The binder covers a surface built mostly from neighboring β-strands and edged by loops. It is a mixed surface: aromatic and other nonpolar side chains lie beside acids and an exposed arginine. The target is a DUF5067 domain-containing protein from Eubacteriales, and the binder is a nanobody. Structures and outcomes alike were computed from modeled complexes, not measured, so whether any design really binds is unknown.

Target sequence: MMKKRLVRWLAFLAAAMFLFTGCGAKDFSMKEDMGIKVDGKWYPIFQDAAPLLSALGSDYELFAAPSCLYDGEDKEFAYAGCSVFTNPGNGGIDVWYIIRLTDDSLETARGIKVGDTKDAVVKAYGDKYYMESDYQMVYSISGKQGDLASPCMIIDFENDKVSCIEIYYPTNV

Starting nanobody: EVQLVESGGGVVQPGGSLRLSCVASRISYHNDYMAWYRQTPGNQRDWLATISNQGVTAYADSVKGRFTVSRDNAKNTVYLQMNSLRPEDTALYYCRDWDSGYWGQGTLVTVSS

Predicted structure:
């Protein structure tokens, strides 16, 4: 993967171009990356799910179970190409803590979709990731592998193509 | 992706016991909640029990006191111990990795004399 780190390659090709370092990807951040854009509008994670669910529409299958952590129900709102997972919040709201993308109908904050290559992911998000397994790449706020409390983006690969993307705000820590 | 395989179903007389297992071949990153559901023909899947990765459990009223969920994280396995079985417990039993939304194929439990 070192050969795919654009910074090193471009440094040899464009020795006078300090813009090369300015073309490096920003660090993964809560403000800019921990949410989803639907029809041009940004929805940050760990908030009332109602606005996001309104934007996604009503064509979902609902799965619910009593929460082990909170008074009320944990829910999955399962759409054809994504799922939104919620915990009970104050006042009877559903607070979303995961969105899972399983087709190319939505994209991450930096424009990555299911079906994109690993190289495209690294170009958009940079090389400050870790591999949780041979198929699973993680960008986390803490940058620390094994930190289960850190908000993160988890990308599954199949044949070097993104097969699933999750934006995950841990609530069971 | 998570792949889940249930086992341990079979035919048992009323009052009998069965132990179901659910083995995950790949672990979701979250590994937070595993759940058991059951389904009878023509009906939605009914939630039965949930267990967190830390062992916190919850049960549906219909099975509370008769069913016990447990897990062995070293084996990526969740169990459902079913005691005092009744004919109305006859169903296809599914495990689910809650945070990933993956389901197993199910294992059939038949309670009849």
């Amino acid at each position: 993967m070192m050969k795919k780190r654009l910074v090193r390659w471009l440094a040899f090709l464009a020795a006078a171009m300090f813009l090369f370092t300015g073309c490096g990807a920003k660090d993964f951040s809560m403000k800019e990356d921990m949410g989803i854009k639907v029809d041009g509008k940004w929805y940050p994670i760990f908030q009332d799910a109602a606005p996001l669910l309104s934007a996604l529409g009503s064509d979902y299958e609902l799965f619910a179970a009593p929460s082990c952590l909170y008074d009320g129900e944990d829910k999955e709102f399962a759409y054809a190409g994504c799922s939104v997972f919620t915990n009970p919040g104050n006042g009877g709201i559903d607070v979303w803590y995961i969105i899972r993308l399983t087709d190319d109908s939505l994209e991450t904050a930096r424009g990555i979709k299911v079906g994109d290559t690993k190289d495209a992911v690294v170009k958009a998000y940079g090389d400050k990731y870790y591999m949780e397994s041979d198929y699973q790449m993680v960008y986390s706020i803490s940058g620390k592998q094994g930190d289960l409390a850190s908000p993160c983006m988890i990308i599954d690969f199949e044949n070097d193509k993104v097969s699933c993307i999750e934006i995950y705000y841990p609530t069971n820590v | 992706e998570v792949q889940l395989v249930e086992s341990g179903g079979g035919v048992v007389q009323p009052g009998g016991s069965l132990r179901l297992s659910c083995v995950a071949s790949r672990i979701s990153y979250h590994n937070d909640y595993m759940a058991w559901y059951r389904q009878t023909p023509g009906n939605q899947r009914d939630w039965l029990a949930t267990i967190s990765n830390q062992g916190v459990t919850a049960y549906a009223d219909s099975v509370k006191g008769r069913f016990t969920v447990s897990r062995d994280n070293a084996k990526n396995t969740v169990y459902l111990q079913m005691n005092s079985l009744r004919p109305e417990d006859t169903a296809l039993y599914y495990c689910r990795d809650w945070d990933s939304g993956y389901w197993g194929q199910g294992t059939l439990v038949t309670v009849s004399s």

Numbering runs sequentially along each chain, so the nanobody positions do not follow an antibody numbering scheme.

Three binder loops shared the modeled interface. In CDR1, Y29 reached a pocket lined by the target's Y130, E132, V138, C152, I154 and Y168, while R26 lay against Y135 and H30 hydrogen-bonded to E166. CDR2 met C68 through T50. In CDR3, R96 formed a salt bridge with E76, W98 covered F63 and its neighbors, and D99 hydrogen-bonded to Y97. Framework residue W47 rested on A65 and P66. The starting design was the first parent.

## Trial 1: Y29I, Y33I, R96K

This trial changed two CDR1 tyrosines and one CDR3 arginine: Y29I, Y33I and R96K. Predicted affinity fell sharply, and the parent was kept. In the parent, Y29 hydrogen-bonded to the target's Y130, Y33 touched C68 and L69, and R96 paired with E76. The model could not place the variant reliably, so its new contacts are unknown. Isoleucine cannot replace tyrosine's hydrogen bond at position 29, which may have contributed, but the three effects cannot be separated.

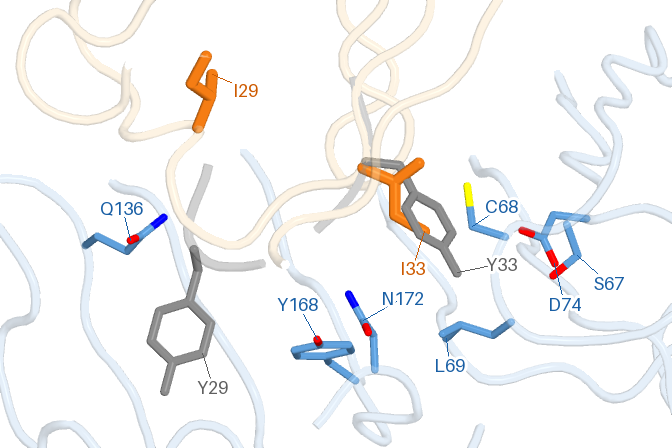
Y29I and Y33I near the target's C68, L69, Y168 and N172, with old side chains in gray, new ones in orange and target residues in blue. Only one of the repeated predictions is pictured each time, with dashes for its possible hydrogen bonds; the text counts only contacts that most of the models share.

## Trial 2: Y29S, H30V, G101I

The edits were Y29S and H30V in CDR1 and G101I in CDR3. The variant was a far poorer predicted binder, so the parent stayed. Y29 had filled its pocket, H30 had hydrogen-bonded to the target's E166, and G101 had only grazed E76, F85 and R100. No trustworthy placement emerged for the replacements. Serine is much smaller than tyrosine and valine cannot hydrogen-bond through its side chain, so lost contacts are a plausible cause, though no single edit can be blamed.

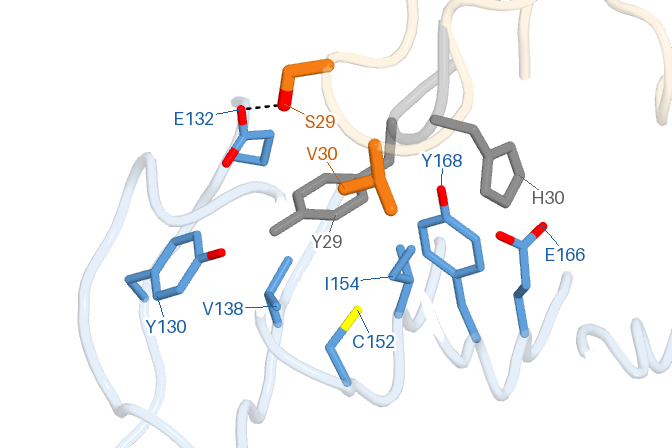
Y29S and H30V beside the target's Y130, E132, V138, E166 and Y168.

## Trial 3: D32N

A single CDR1 edit, D32N, swapped an acid for its neutral amide. Predicted binding was improved, and D32N was carried forward into a new parent. D32 had hydrogen-bonded to the target's Y168 and touched N172; N32 held neither contact steadily. Meanwhile the binder's unchanged Y33 gained a hydrogen bond to the backbone of C68. Removing a negative charge may have suited this region, but the contacts alone do not settle why.

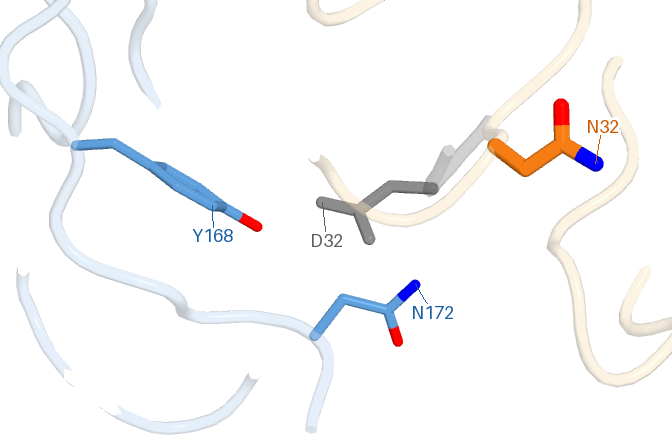
D32N near the target's Y168 and N172.

## Trial 4: G101V

In CDR3, G101V gave a bare glycine a branched side chain. Predicted affinity dropped steeply, leaving the D32N design as the parent. G101 had made only slight contact with the target's E76, F85 and R100, and the variant had no dependable pose to compare. The likely difficulty is bulk: valine needs space that glycine does not.

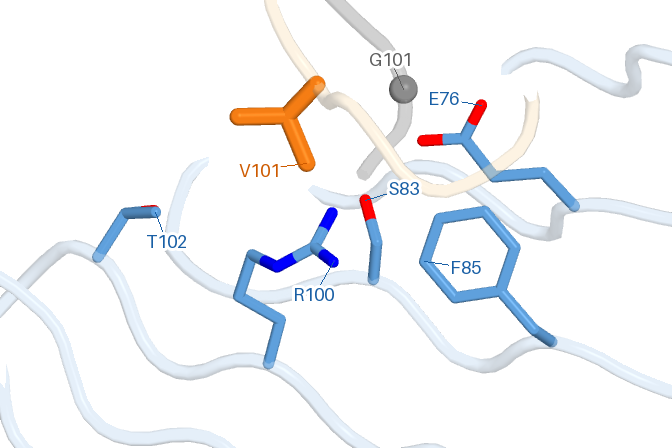
G101V near the target's E76, F85 and R100.

## Trial 5: V56I, A58S, D99K

Here V56I and A58S altered CDR2 while D99K altered CDR3. The result was a much poorer predicted binder, and the parent did not change. V56 had touched the target's C68, A58 had lightly met P66 and C68, and D99 had hydrogen-bonded to Y97 while lying against Y97 and I98. The variant's placement was too uncertain to read. D99K reverses a charge, the most drastic chemical change of the three, but the trial does not show which edit did the harm.

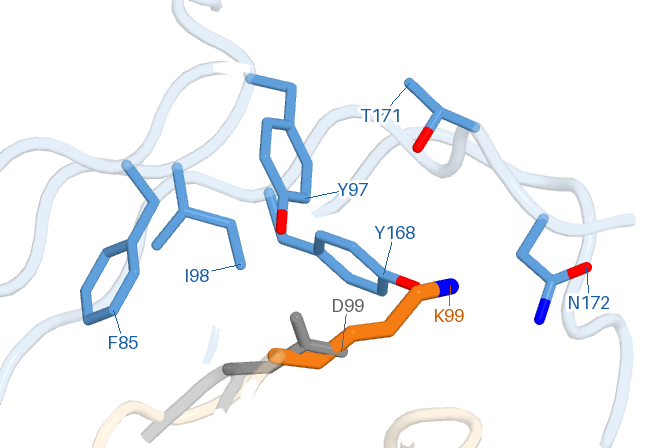
D99K near the target's Y97, I98, Y168 and N172.

## Trial 6: T50G, W98E, D99S

This set combined T50G in CDR2 with W98E and D99S in CDR3. Predicted binding was greatly reduced; the parent remained in place. T50 had touched the target's C68, W98 had spread over F63, A64, A65, D74 and K75, and D99 had bonded to Y97. None of the replacements could be located with confidence. W98E brought a negative charge toward D74, a possible source of repulsion, although K75 was also close and the other two edits may have mattered as much.

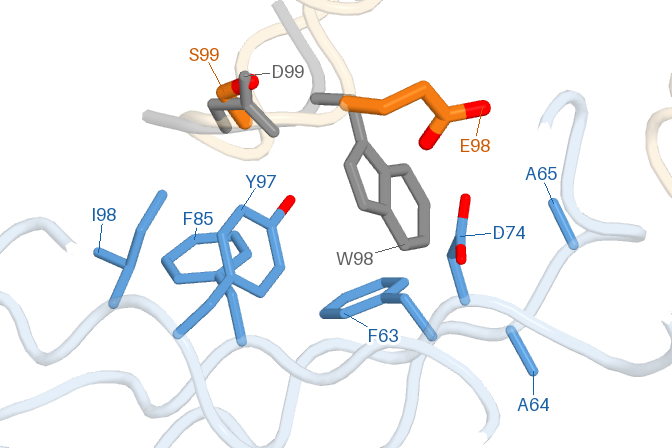
W98E and D99S near the target's F63, D74, Y97 and I98.

## Trial 7: Y29E

Y29E, tried alone, put an acid in the CDR1 pocket. Predicted affinity fell by a large margin, so the parent carried on unchanged. Y29 had hydrogen-bonded to the target's Y130 and lain against E132, V138, L148, C152, I154 and Y168. The model gave no reliable position for E29. A charged side chain is probably a poor match for the pocket's nonpolar residues, and it would also sit near the like-charged E132.

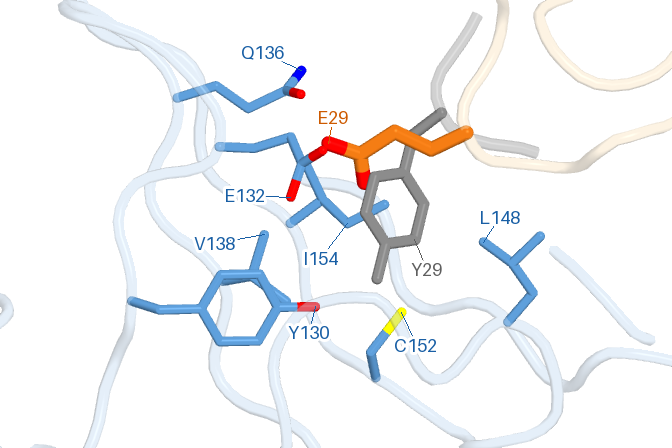
Y29E in the pocket formed by the target's Y130, E132, V138, L148, C152 and I154.

## Trial 8: R96N

The CDR3 edit R96N replaced a long, positively charged side chain with a short, neutral one. It made a far poorer predicted binder and was not carried forward. R96 had formed a salt bridge with the target's E76, and the variant was left without a well-defined pose. Asparagine has no positive charge to offer E76, which probably explains much of the loss.

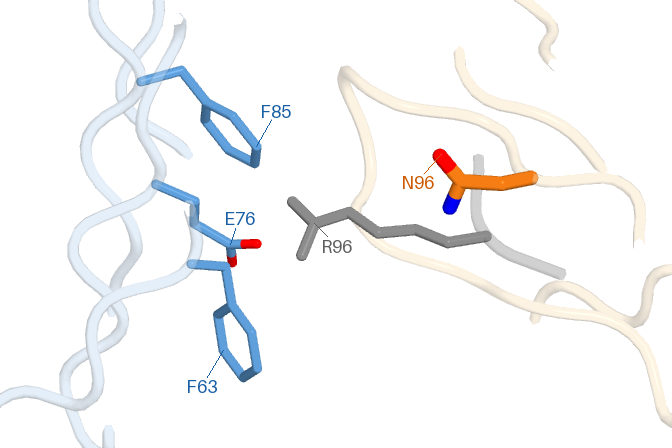
R96N near the target's F63, E76 and F85.

## Trial 9: Y33L

In CDR1, Y33L exchanged an aromatic residue with a hydroxyl for an aliphatic one. Predicted affinity fell, though not drastically, and the parent held its place. Y33 had hydrogen-bonded to D74 and to the backbone of C68 on the target, and had also lain against both residues. L33 touched N172 instead. Leucine's side chain cannot hydrogen-bond, so losing those polar contacts is a reasonable explanation.

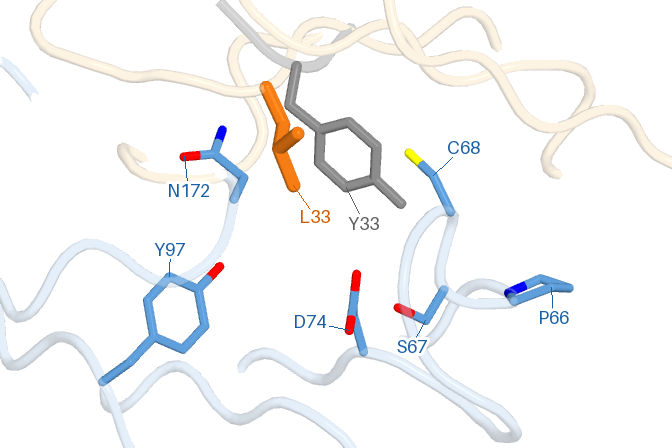
Y33L near the target's C68, D74 and N172.

## Trial 10: G101A

G101A added just one methyl group in CDR3. The variant was a poorer predicted binder, and the parent was retained. Where G101 had only skimmed the target's E76, F85 and R100, A101 settled against F85. Elsewhere, Y33 lost its hydrogen bond to the backbone of C68, and T50 lost its contact with C68. Even a small side chain may have disturbed the fit here.

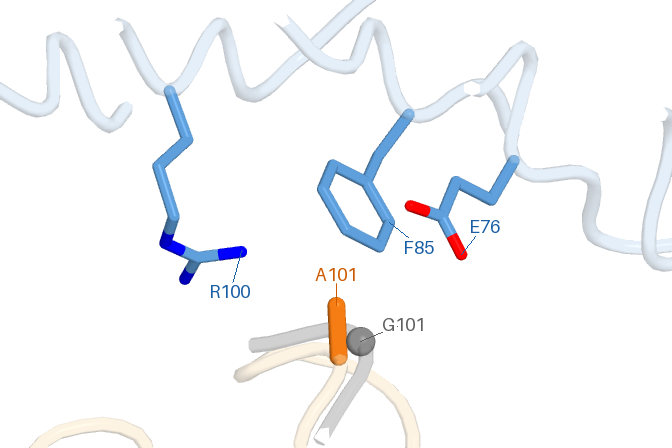
G101A near the target's E76, F85 and R100.

## Trial 11: Y33I, V56I, D99E

One edit fell in each CDR: Y33I, V56I and D99E. Predicted binding was improved, and all three edits entered the new parent. I33 gave up Y33's contacts with the target's C68 and D74 and touched N172. I56 kept V56's contact with C68. E99 retained the hydrogen bond to Y97 and added others to Y168 and N172, plus one from its backbone to R100. N32 also regained contact with Y168 and N172. Glutamate's extra length may have helped it reach more partners, but the gain belongs to the trio, not to any one edit.

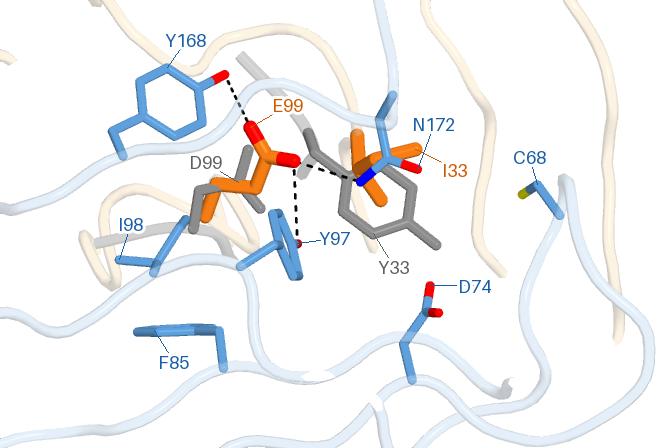
D99E and Y33I near the target's C68, D74, Y97, Y168 and N172.

## Trial 12: W98M

W98M replaced a large CDR3 aromatic with a slimmer, flexible nonpolar side chain. Predicted affinity rose, and methionine joined the parent. W98 had covered the target's F63, A64, A65, D74 and K75, whereas M98 made only light contact with A65 and F85. R96 now touched F63, A58 touched C68, and Y29 touched V138, yet E99 lost its bond to Y168 and the backbone bonds of E99 and S100 to R100 disappeared. This mixed exchange does not clearly explain the gain.

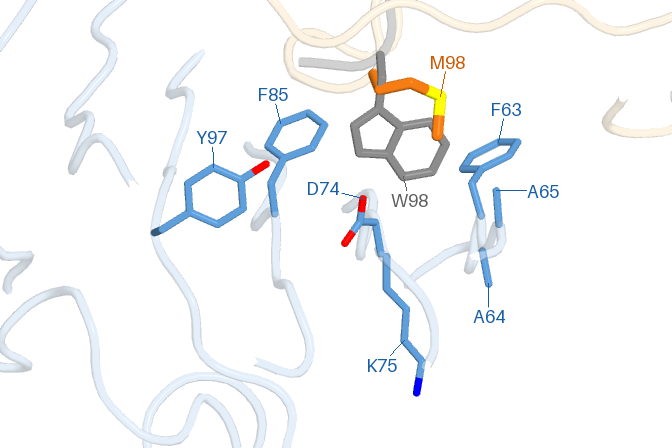
W98M near the target's F63, A65, D74, K75 and F85.

## Trial 13: I56T, A58N, E99D

The edits were I56T and A58N in CDR2 and E99D in CDR3. Predicted binding was reduced severely, and the parent survived intact. Yet the modeled contacts looked much the same: T56 still met the target's C68 and L69, and D99 still bonded to Y97 and lay against Y97 and I98. N58 exchanged A58's contact with C68 for a hydrogen bond to the backbone of S67, while S100's backbone bonded to R100. These contacts do not account for the size of the fall.

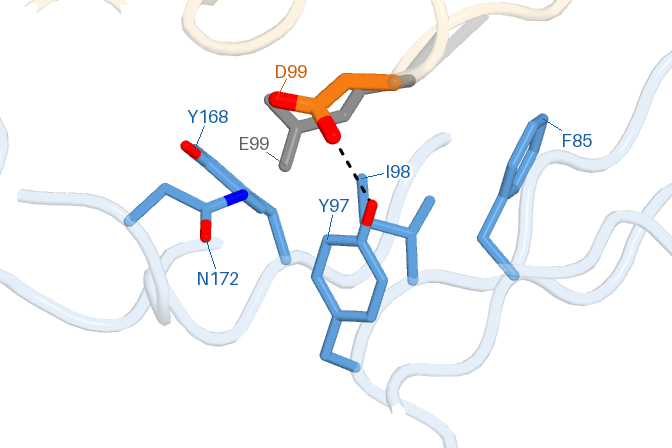
E99D near the target's Y97, I98, Y168 and N172.

## Trial 14: E99D

E99D was now tested alone, shortening the CDR3 acid while preserving its charge. It proved a poorer predicted binder, so E99 stayed in the parent. D99 kept the hydrogen bond to the target's Y97 and the contact with I98, but no longer lay against Y97. New backbone bonds ran from E1 to D156 and from S100 to R100. The shorter side chain's reduced reach may have outweighed them.

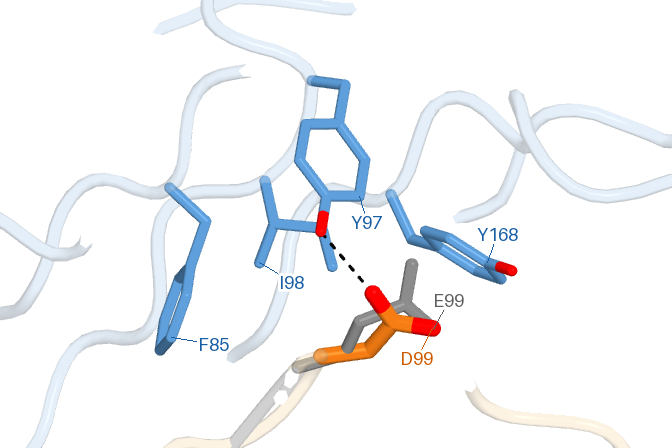
E99D near the target's Y97, I98 and Y168.

## Trial 15: R26L, Y29N, G101H

R26L and Y29N changed CDR1, and G101H changed CDR3. Predicted affinity collapsed, and the parent was left as it was. R26 had lain against the target's Y135, Y29 had bonded to Y130 within its pocket, and G101 had lightly met E76 and F85. The variant could not be placed reliably. Asparagine is too small to fill tyrosine's space, a likely contributor, but the edits were not separated.

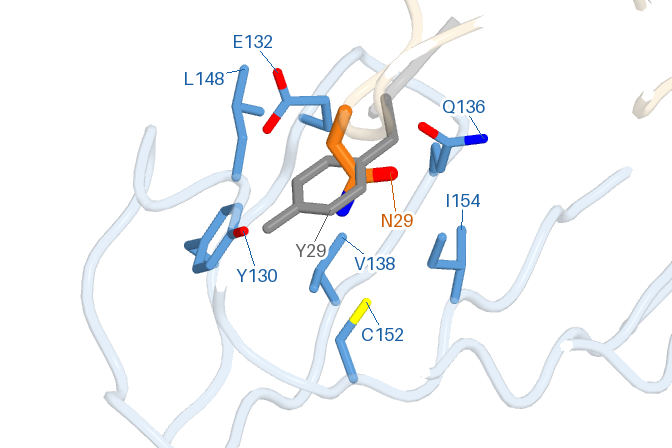
Y29N near the target's Y130, E132, V138, C152 and I154.

## Trial 16: N53T

In CDR2, N53T exchanged an amide side chain for a smaller hydroxyl-bearing one. The outcome was a poorer predicted binder, and N53 was kept in the parent. N53 had made only slight contact with the target's N172 and V173. T53 hydrogen-bonded to N172 through both its backbone and its side chain, so the visible contacts do not explain the decline.

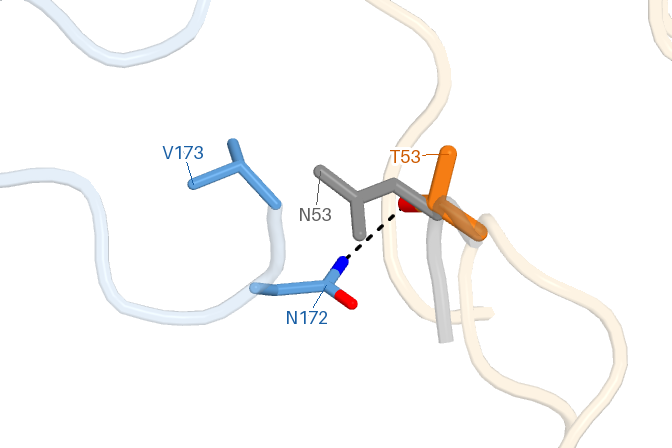
N53T near the target's N172 and V173.

## Trial 17: R96E

R96E reversed the charge at a CDR3 position. Predicted binding was drastically reduced, and the parent stayed in place. R96 had touched the target's F63 and formed a salt bridge with E76. In the variant the binder adopted a different pose, and E96 held no steady contact. Repulsion between E96 and E76 probably disfavored the original arrangement.

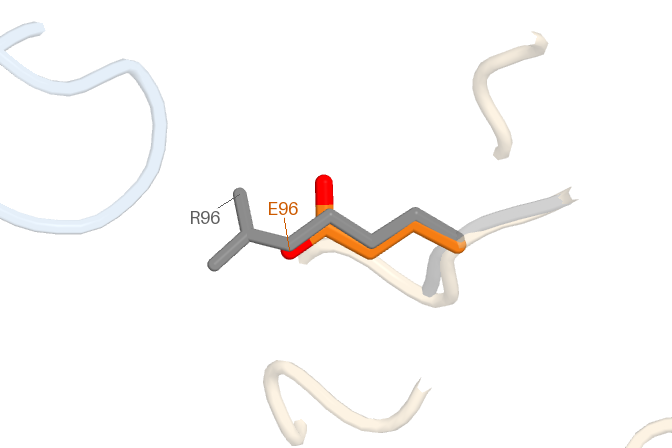
R96E with the old binder laid onto the new pose, where no target residue is close enough to be drawn.

## Trial 18: R96Q

R96Q kept a fairly long polar side chain but removed its charge. The variant was a far poorer predicted binder, and the parent again stood. R96's contact with the target's F63 and salt bridge with E76 had no readable replacement, because the model was unsure of the pose. Polarity without positive charge was apparently not enough.

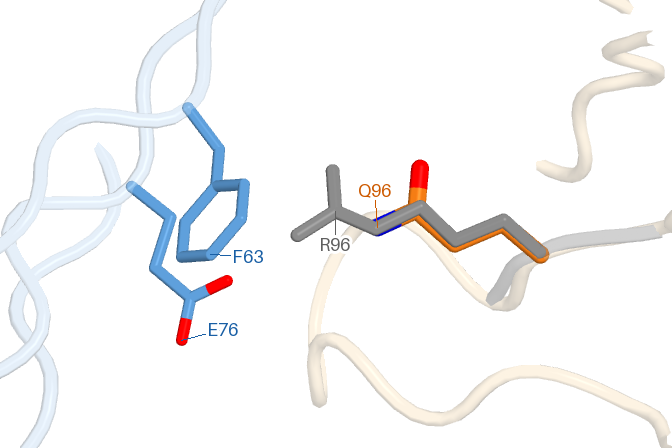
R96Q near the target's F63 and E76.

## The overall best

The best design was the parent established by W98M, which also carried D32N, Y33I, V56I and D99E. Its predicted affinity was far higher than that of the starting design.

Final nanobody: EVQLVESGGGVVQPGGSLRLSCVASRISYHNNIMAWYRQTPGNQRDWLATISNQGITAYADSVKGRFTVSRDNAKNTVYLQMNSLRPEDTALYYCRDMESGYWGQGTLVTVSS

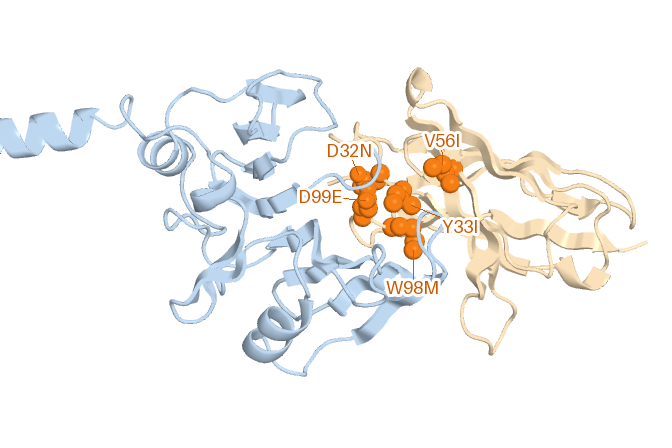
The whole final complex, with the target in pale blue, the binder in pale orange and the side chains that differ from the start shown as orange spheres.

## What this target wants from a binder

The predictions most clearly favor arginine at binder position 96, facing the target's E76. Asparagine, glutamine and glutamate each failed badly there alone; lysine was tried only alongside other edits, so it remains unsettled. Position 29 favors tyrosine, which can both fill the pocket and hydrogen-bond to Y130. Glutamate alone was strongly disfavored, while isoleucine, serine and asparagine appeared only in losing combinations.

Position 101 favors glycine: alanine was worse and valine far worse, so added side chains are best avoided. At position 99, an acid suits the contact with Y97, and glutamate was favored over aspartate in the final background. Position 98 favored methionine over tryptophan, a warning that broader contact need not mean stronger predicted binding. Position 32 favored neutral asparagine over aspartate, and position 53 favored asparagine over threonine.

Other lessons are less certain. I33 and I56 arrived together with E99, so their separate value is unknown, though leucine at 33 was worse than tyrosine in an earlier background. R26, H30, W47, T50, I56 and A58 also line the final interface, offering contacts worth preserving, but none was tested by a change of its own.